The starting design is a 113-residue nanobody directed at a PqqD family protein from Enterococcus.

Target sequence: MRLNGELAYEKLGNDLYLSLNDEIYLLDNEVSIYIFELLKTNVALSHVKEKVLIRFADSGDYSNEEKEKYITEFISDLINNQILLQDQVNQ

Starting nanobody: QVQLQESGGGLVQPGGSLRLSCAASGTSVELNLMGWYRQAPGKERELVASISSTGVLRYAESVEGRFTISRDNVKNTLYLQMNSLKPEDTAMYYCRDDDLGSWGQGTQVTVSS

Computed backbone of the complex, before any changes:
């Protein structure tokens, strides 16, 4: 997985602003911003999940299953908006 | 059955503020992709802002910095705070559940110069 080469982004205070296709996306929570920082390095989804679960292990409000579901849904949002690009998959 | 009821529109001077509300039933503003759209006379309906289930906020570039989408999951209500309003913001504003394709009836916003 890799970020779209046309994506512009800037961190302003505690928020991350993304610009693509005449639209602005705002990430305003710590988990989403941390995931985005990992995605700058062209990492696999399994590696992202591992890092997030370790980094936010002390968050007692959610099970690891709930956290993994959040990560998967967030990544899907980025793909659907073409912020994140998947590698080509041979059928 | 999904119902979306918008309110909070009205007549305002340029530079003014309005807050739109969308009370939802039969769907969840927390779990679904929810958005505000607008349509000015003679124009196509366009996205203004959306909020995803994971809290990703999306804005048209023309409204970024002036408009803020939010939700109250307890009241199951979607909001649009509109600041620094301009005559070009004059439109019918619609709430939409983007996952279900359901629309509200709309609320008129008129910014008089």
């Amino acid at each position: 997985m890799r970020l779209n080469g046309e994506l512009a982004y800037e961190k302003l205070g505690n928020d991350l602003y993304l610009s693509l296709n005449d639209e602005i996306y705002l990430l305003d929570n710590e988990v989403s911003i941390y995931i985005f920082e990992l995605l700058k390095t062209n990492v696999a989804l399994s590696h992202v999940k591992e890092k997030v679960l370790i980094r936010f292990a002390d968050s007692g409000d959610y099970s690891n299953e709930e956290k993994e579901k959040y990560i998967t849904e967030f990544i899907s949002d980025l793909i659907n908006n073409q912020i994140l690009l998947q590698d080509q998959v041979n059928q | 059955q999904v119902q979306l009821q918008e309110s909070g529109g009205g007549l305002v001077q340029p530079g003014g503020s309005l807050r739109l509300s969308c009370a939802a039933s039969g769907t969840s503003v927390e779990l679904n992709l929810m958005g505000w759209y607008r349509q000015a006379p003679g124009k196509e309906r366009e996205l203004v802002a959306s909020i995803s289930s994971t809290g990703v906020l999306r804005y048209a570039e023309s409204v970024e910095g002036r408009f803020t989408i939010s939700r109250d999951n307890v009241k199951n209500t979607l909001y649009l705070q509109m600041n620094s309003l301009k005559p070009e913001d004059t439109a019918m504003y619609y709430c939409r559940d983007d996952d279900l394709g359901s629309w509200g009836q709309g609320t008129q916003v008129t910014v008089s110069s």

All structures and binding changes are computed predictions, not laboratory measurements. Numbering is sequential along each chain, with no antibody scheme applied, and residues belong to the nanobody unless marked as the target's.

The nanobody sits on the target mainly through CDR2. The backbones of L57 and Y59 pair with a target strand at L26 and I24, while R58 forms a salt bridge with target E23. S52, T54 and V56 meet a helical target surface comprising Y70, E73, F74 and D77. Framework residues E61 and E64 contact target D22 and I24, respectively. Each round mutates the best design so far, called the template.

## Round 1: T54Y and L57T

T54 rests against target Y70, E73 and F74 and hydrogen-bonds to Y70 and D77 there, while L57 lies on target L26. The variant is predicted to bind far more weakly. It has no reliable placement, possibly because tyrosine is too bulky for the threonine's site.

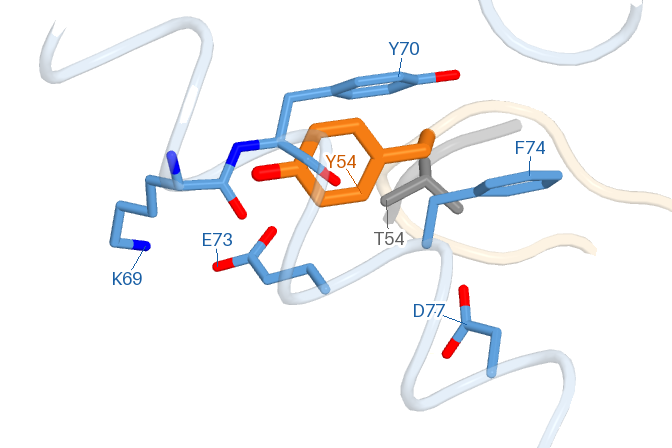
T54Y is laid onto the template's pose beside target K69, Y70, E73, F74 and D77, with the old side chain gray, the new one orange and target residues blue. Throughout, dashed lines are the polar contacts of just the one model drawn; the text follows the consensus of the predictions, so the two can differ.

## Round 2: L57V and R58L

L57 covers target L26, and R58 reaches target E23, Y25 and N81. This pair comes out far behind in the prediction, with an uncertain binding position. Leucine cannot supply arginine's salt bridge or side-chain hydrogen bond, which may contribute.

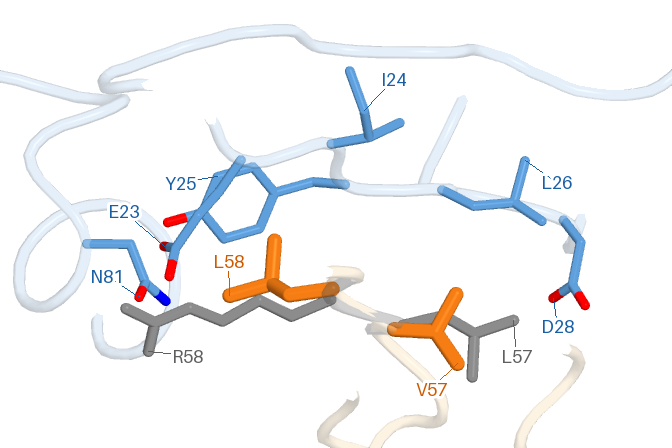
R58L and L57V are overlaid on the template's pose near target E23, Y25, L26 and N81.

## Round 3: S53T and Y59Q

S53 grazes target E73, and Y59 shares a backbone hydrogen bond with target I24. The calculation strongly disfavors the variant and cannot place it convincingly. Glutamine could make the same backbone bond, so the contacts do not explain the loss.

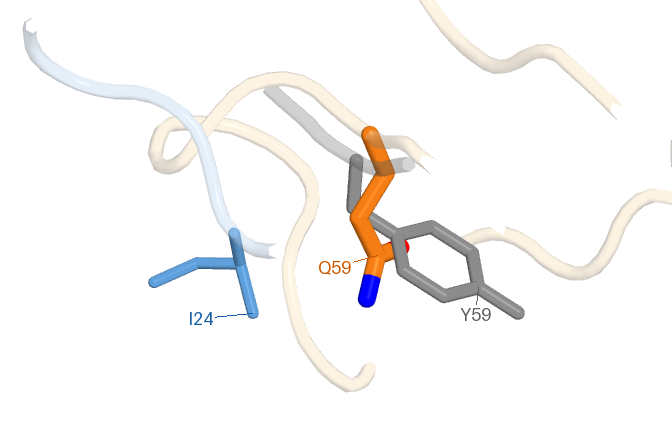
Y59Q is shown beside target I24.

## Round 4: V56N and Y59L

V56 nestles against target L27 and F74, while Y59 pairs with target I24. The result is expected to be a much weaker binder. No dependable complex emerges; polar asparagine may suit that hydrophobic patch poorly, though Y59L could also be responsible.

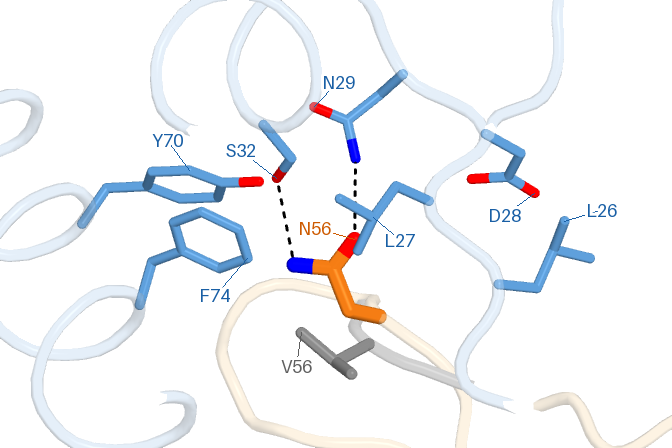
V56N is shown among target residues including L27, Y70 and F74.

## Round 5: T54S and L57A

These mutations shorten T54, on the target helix, and L57, on target L26. Together they are computed to be highly unfavorable, leaving the docking unresolved. Serine keeps a hydroxyl, but both replacements shed carbon that probably aids packing.

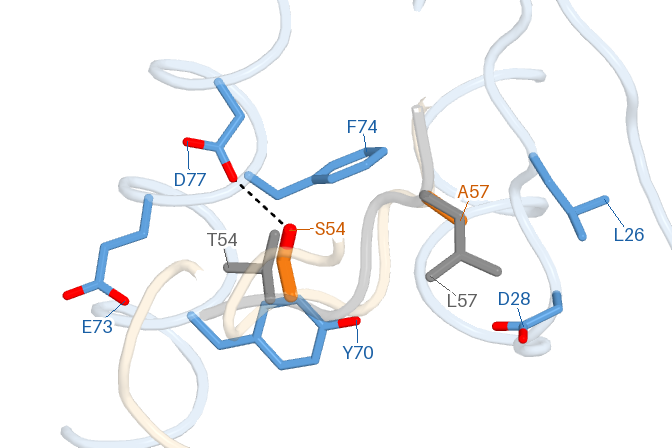
T54S and L57A appear with target L26, Y70, E73, F74 and D77.

## Round 6: L57K and Y59N

Polar residues replace L57 and Y59, the backbone partners of target L26 and I24. Binding is predicted to be far weaker, with no well-defined arrangement. Reduced hydrophobic surface along the paired strand is a plausible cause.

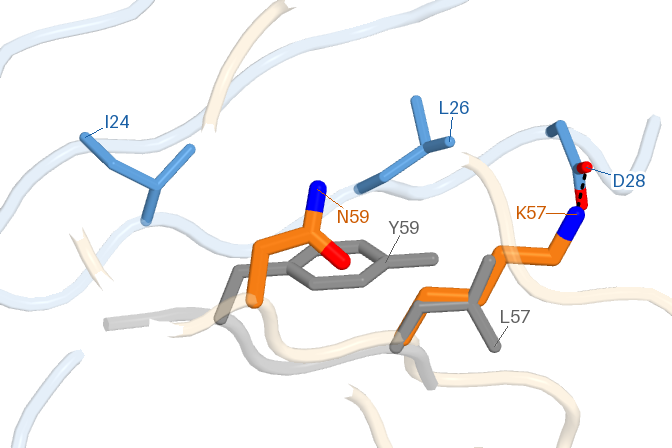
L57K and Y59N are shown with target I24, L26 and D28.

## Round 7: L57H and Y59H

The same two residues, facing target L26 and I24, both become histidine. The variant falls far behind in the prediction and cannot be positioned reliably. Histidine's ring may be too polar at one or both sites.

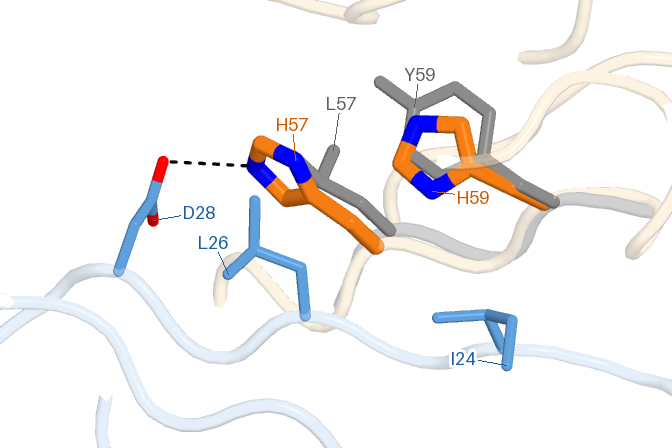
L57H and Y59H appear opposite target I24, L26 and D28.

## Round 8: S52A and Y59P

S52 hydrogen-bonds to target D77, and Y59 to the backbone of target I24. The pair is heavily disfavored by the calculation, so the starting design remains the template. The variant's placement is uncertain. Alanine lacks the hydroxyl and proline the backbone NH, so either could disrupt hydrogen bonding.

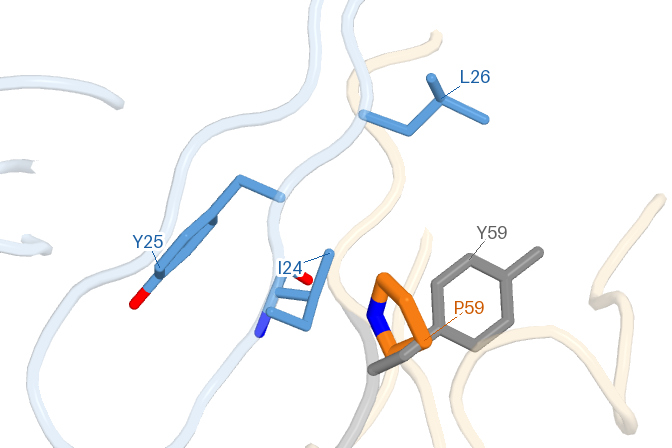
Y59P is superimposed on the template's pose beside target I24, Y25 and L26.

## Round 9: S53N and L100K

S53 only brushes target E73, and L100 in CDR3 has no consistent target contact. This variant is predicted to bind more tightly, and both mutations enter the template. N53 now hydrogen-bonds to target E73, probably helped by its longer reach. K100 makes no stable contact, although its contribution cannot be separated.

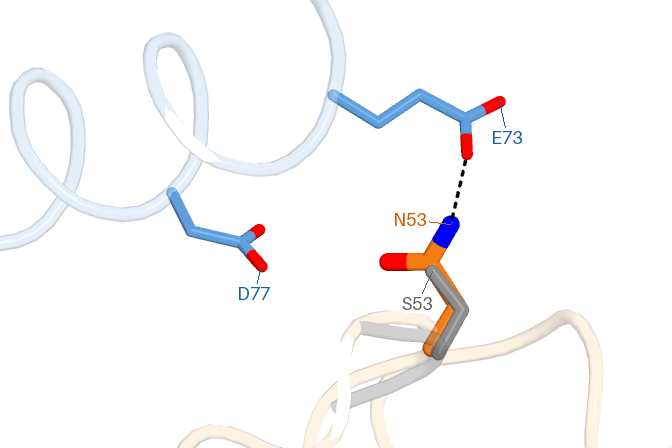
S53N is shown with target E73 and D77.

## Round 10: R58K and Y59F

R58 engages target E23, Y25 and N81, and Y59 pairs with target I24. The calculation favors the combination, which becomes the template. K58 retains the salt bridge and hydrogen bond and now packs against target E23 as well as Y25. F59 keeps its backbone bond, while E61 loses its own to target D22. Preserving charge and ring while refining the fit may explain the gain, but neither mutation is isolated.

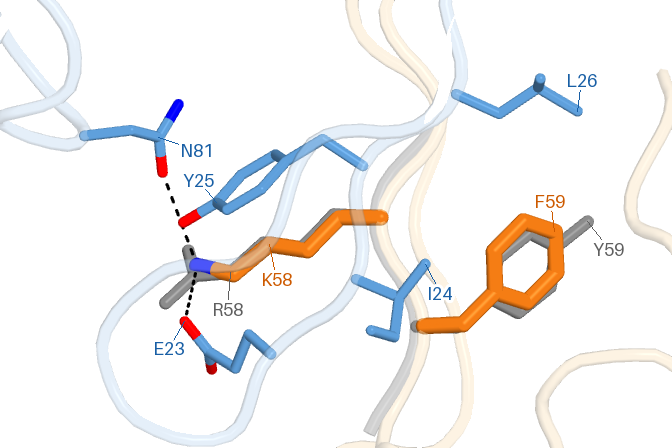
R58K and Y59F appear with target E23, I24, Y25, L26 and N81.

## Round 11: G55S and L57I

G55 skims target L26, on which L57 rests. Predicted binding is essentially unchanged, and the template stays. I57 reproduces leucine's contacts, and S55 lightly touches target L26, D28 and N29. V56 gains contact with target D77 while K58 loses its bond to target N81, changes that may offset each other.

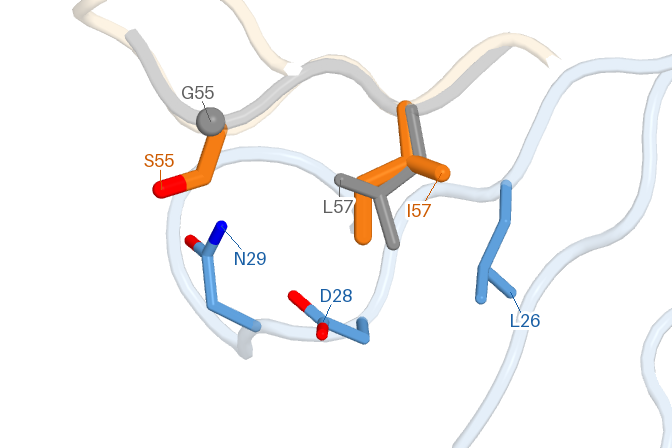
L57I and G55S are shown near target L26, D28 and N29.

## Round 12: L57M and F59H

L57 and F59 hold the target strand at L26 and I24. The mutant is expected to be a far weaker binder. Both backbone bonds and the packing against target L26 persist, so the contacts leave the drop unexplained.

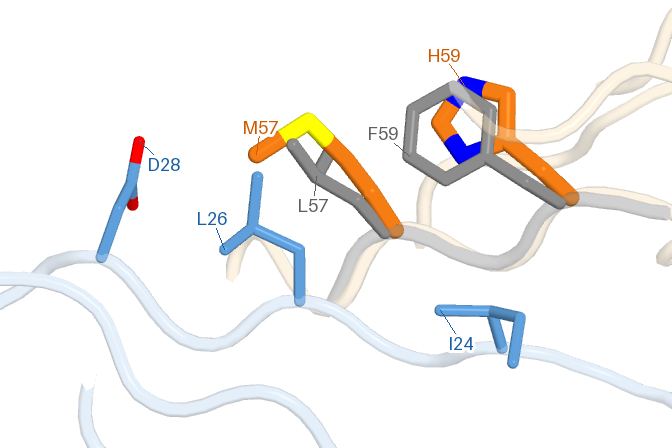
L57M and F59H appear beside target I24, L26 and D28.

## Round 13: N53K and T54Y

N53 hydrogen-bonds to target E73, and T54 packs against the helix and bonds to target D77. Replacing them is computed to be very unfavorable, and no clear binding mode remains. As in round 1, tyrosine may crowd the helix, though losing N53 could also matter.

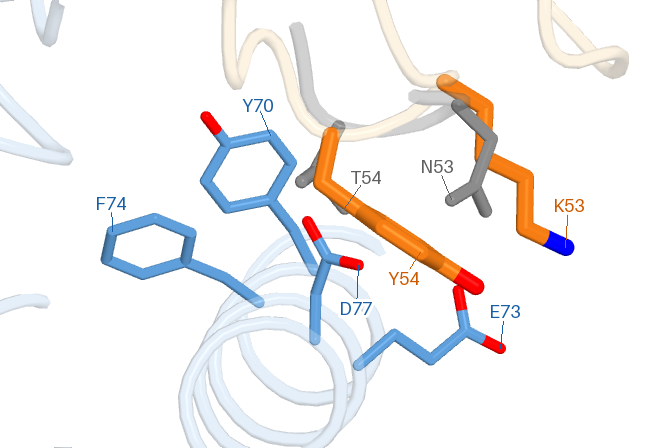
T54Y and N53K are shown with target Y70, E73, F74 and D77.

## Round 14: L57M and D98E

L57 contacts target L26, whereas D98 in CDR3 has no regular partner on the target. The variant comes out ahead in the prediction, and both mutations are carried forward. M57 keeps leucine's contacts and also reaches target D28, while E98 gains no lasting contact. The extra packing is a likely, though unisolated, cause. This result also points to F59H as the main liability in round 12.

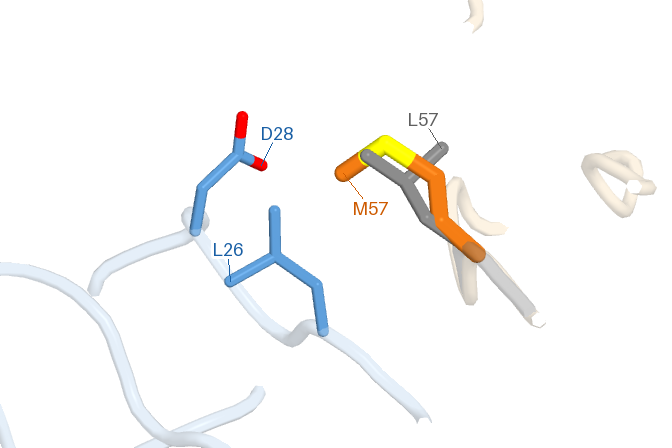
L57M is shown with target L26 and D28.

## Round 15: T54Y and G55Y

Tyrosines replace T54, seated on the target helix, and G55, at the edge of target L26. Much weaker binding is predicted, without a trustworthy orientation. Adjacent bulky rings may fit this CDR2 turn poorly.

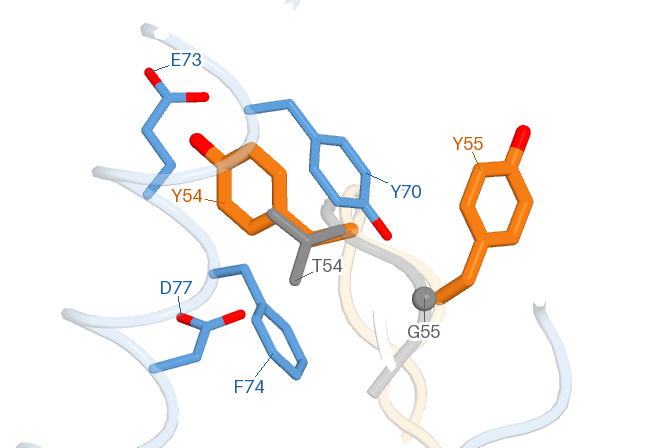
T54Y and G55Y appear near target Y70, E73, F74 and D77.

## Round 16: T54K and G55S

T54 contacts target Y70, E73, F74 and D77, and G55 just reaches target L26. The pair is strongly disfavored by the calculation, which finds no settled complex. Because G55S was tolerated alongside L57I in round 11, the long, charged K54 is the likelier cause.

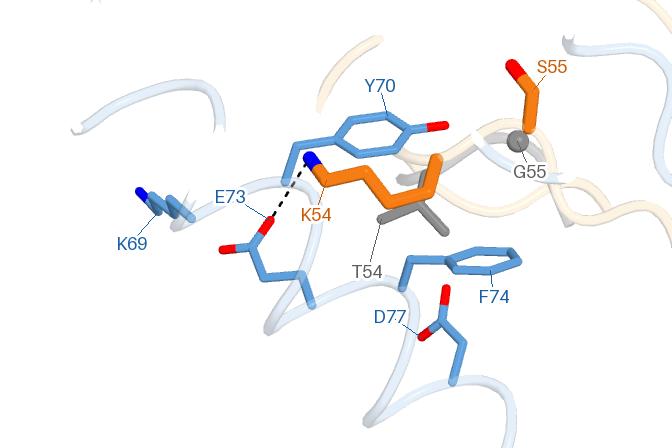
T54K and G55S are shown with target K69, Y70, E73, F74 and D77.

## Round 17: M57L and F59L

M57 lies against target L26 and D28, and F59 pairs with target I24. This variant comes out far behind in the prediction, and the template is kept. The backbone bonds survive, but L57 no longer packs against target D28, and K58 loses its salt bridge to target E23 and hydrogen bond to target N81. Since earlier templates carried L57, F59L is the stronger suspect; the ring may help position its neighbor.

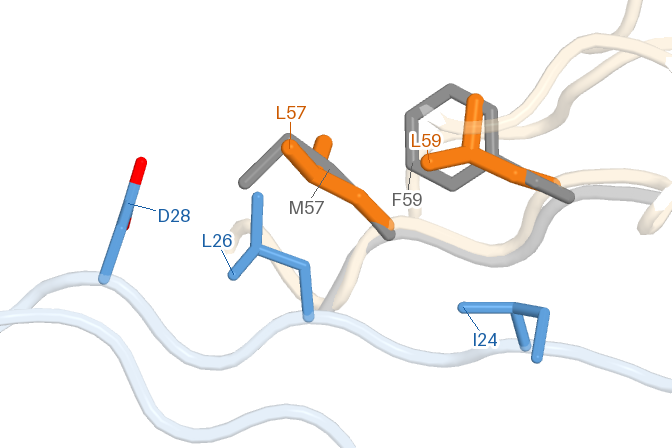
M57L and F59L appear with target I24, L26 and D28.

## The final design and what the target favors

The best design is the round 14 template, carrying S53N, L57M, R58K, Y59F, D98E and L100K. It is expected to be a much stronger binder than the start, and its interface is predicted with confidence.

Final sequence: QVQLQESGGGLVQPGGSLRLSCAASGTSVELNLMGWYRQAPGKERELVASISNTGVMKFAESVEGRFTISRDNVKNTLYLQMNSLKPEDTAMYYCRDEDKGSWGQGTQVTVSS

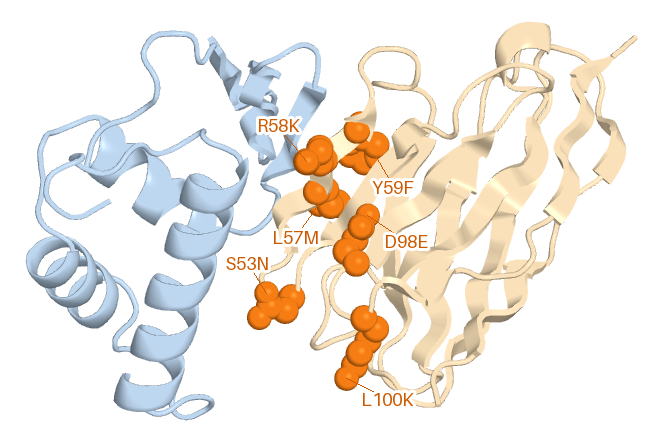
The final complex shows the target in pale blue and the nanobody in pale orange, with side chains that differ from the start as orange spheres.

The predictions favor a CDR2 that engages both the target's strand and its helix. Against the helix, they favor compact hydrogen-bonding residues: S52 and T54 for target D77, and N53 for target E73. Hydrophobic V56 covers target L27 and F74. Along the strand, they favor a sizeable nonpolar residue at nanobody position 57 (methionine, with leucine or isoleucine tolerated), a positive charge at 58 facing target E23, and phenylalanine or tyrosine at 59, even though that position contacts the target through its backbone.

The changes to avoid, by these predictions, are replacing T54, whether with serine, lysine or tyrosine, and removing the six-membered aromatic ring at 59. Variants with small or polar residues at 57, asparagine at 56 or leucine at 58 also fare poorly. Because every round pairs mutations, these preferences at single positions remain inferences.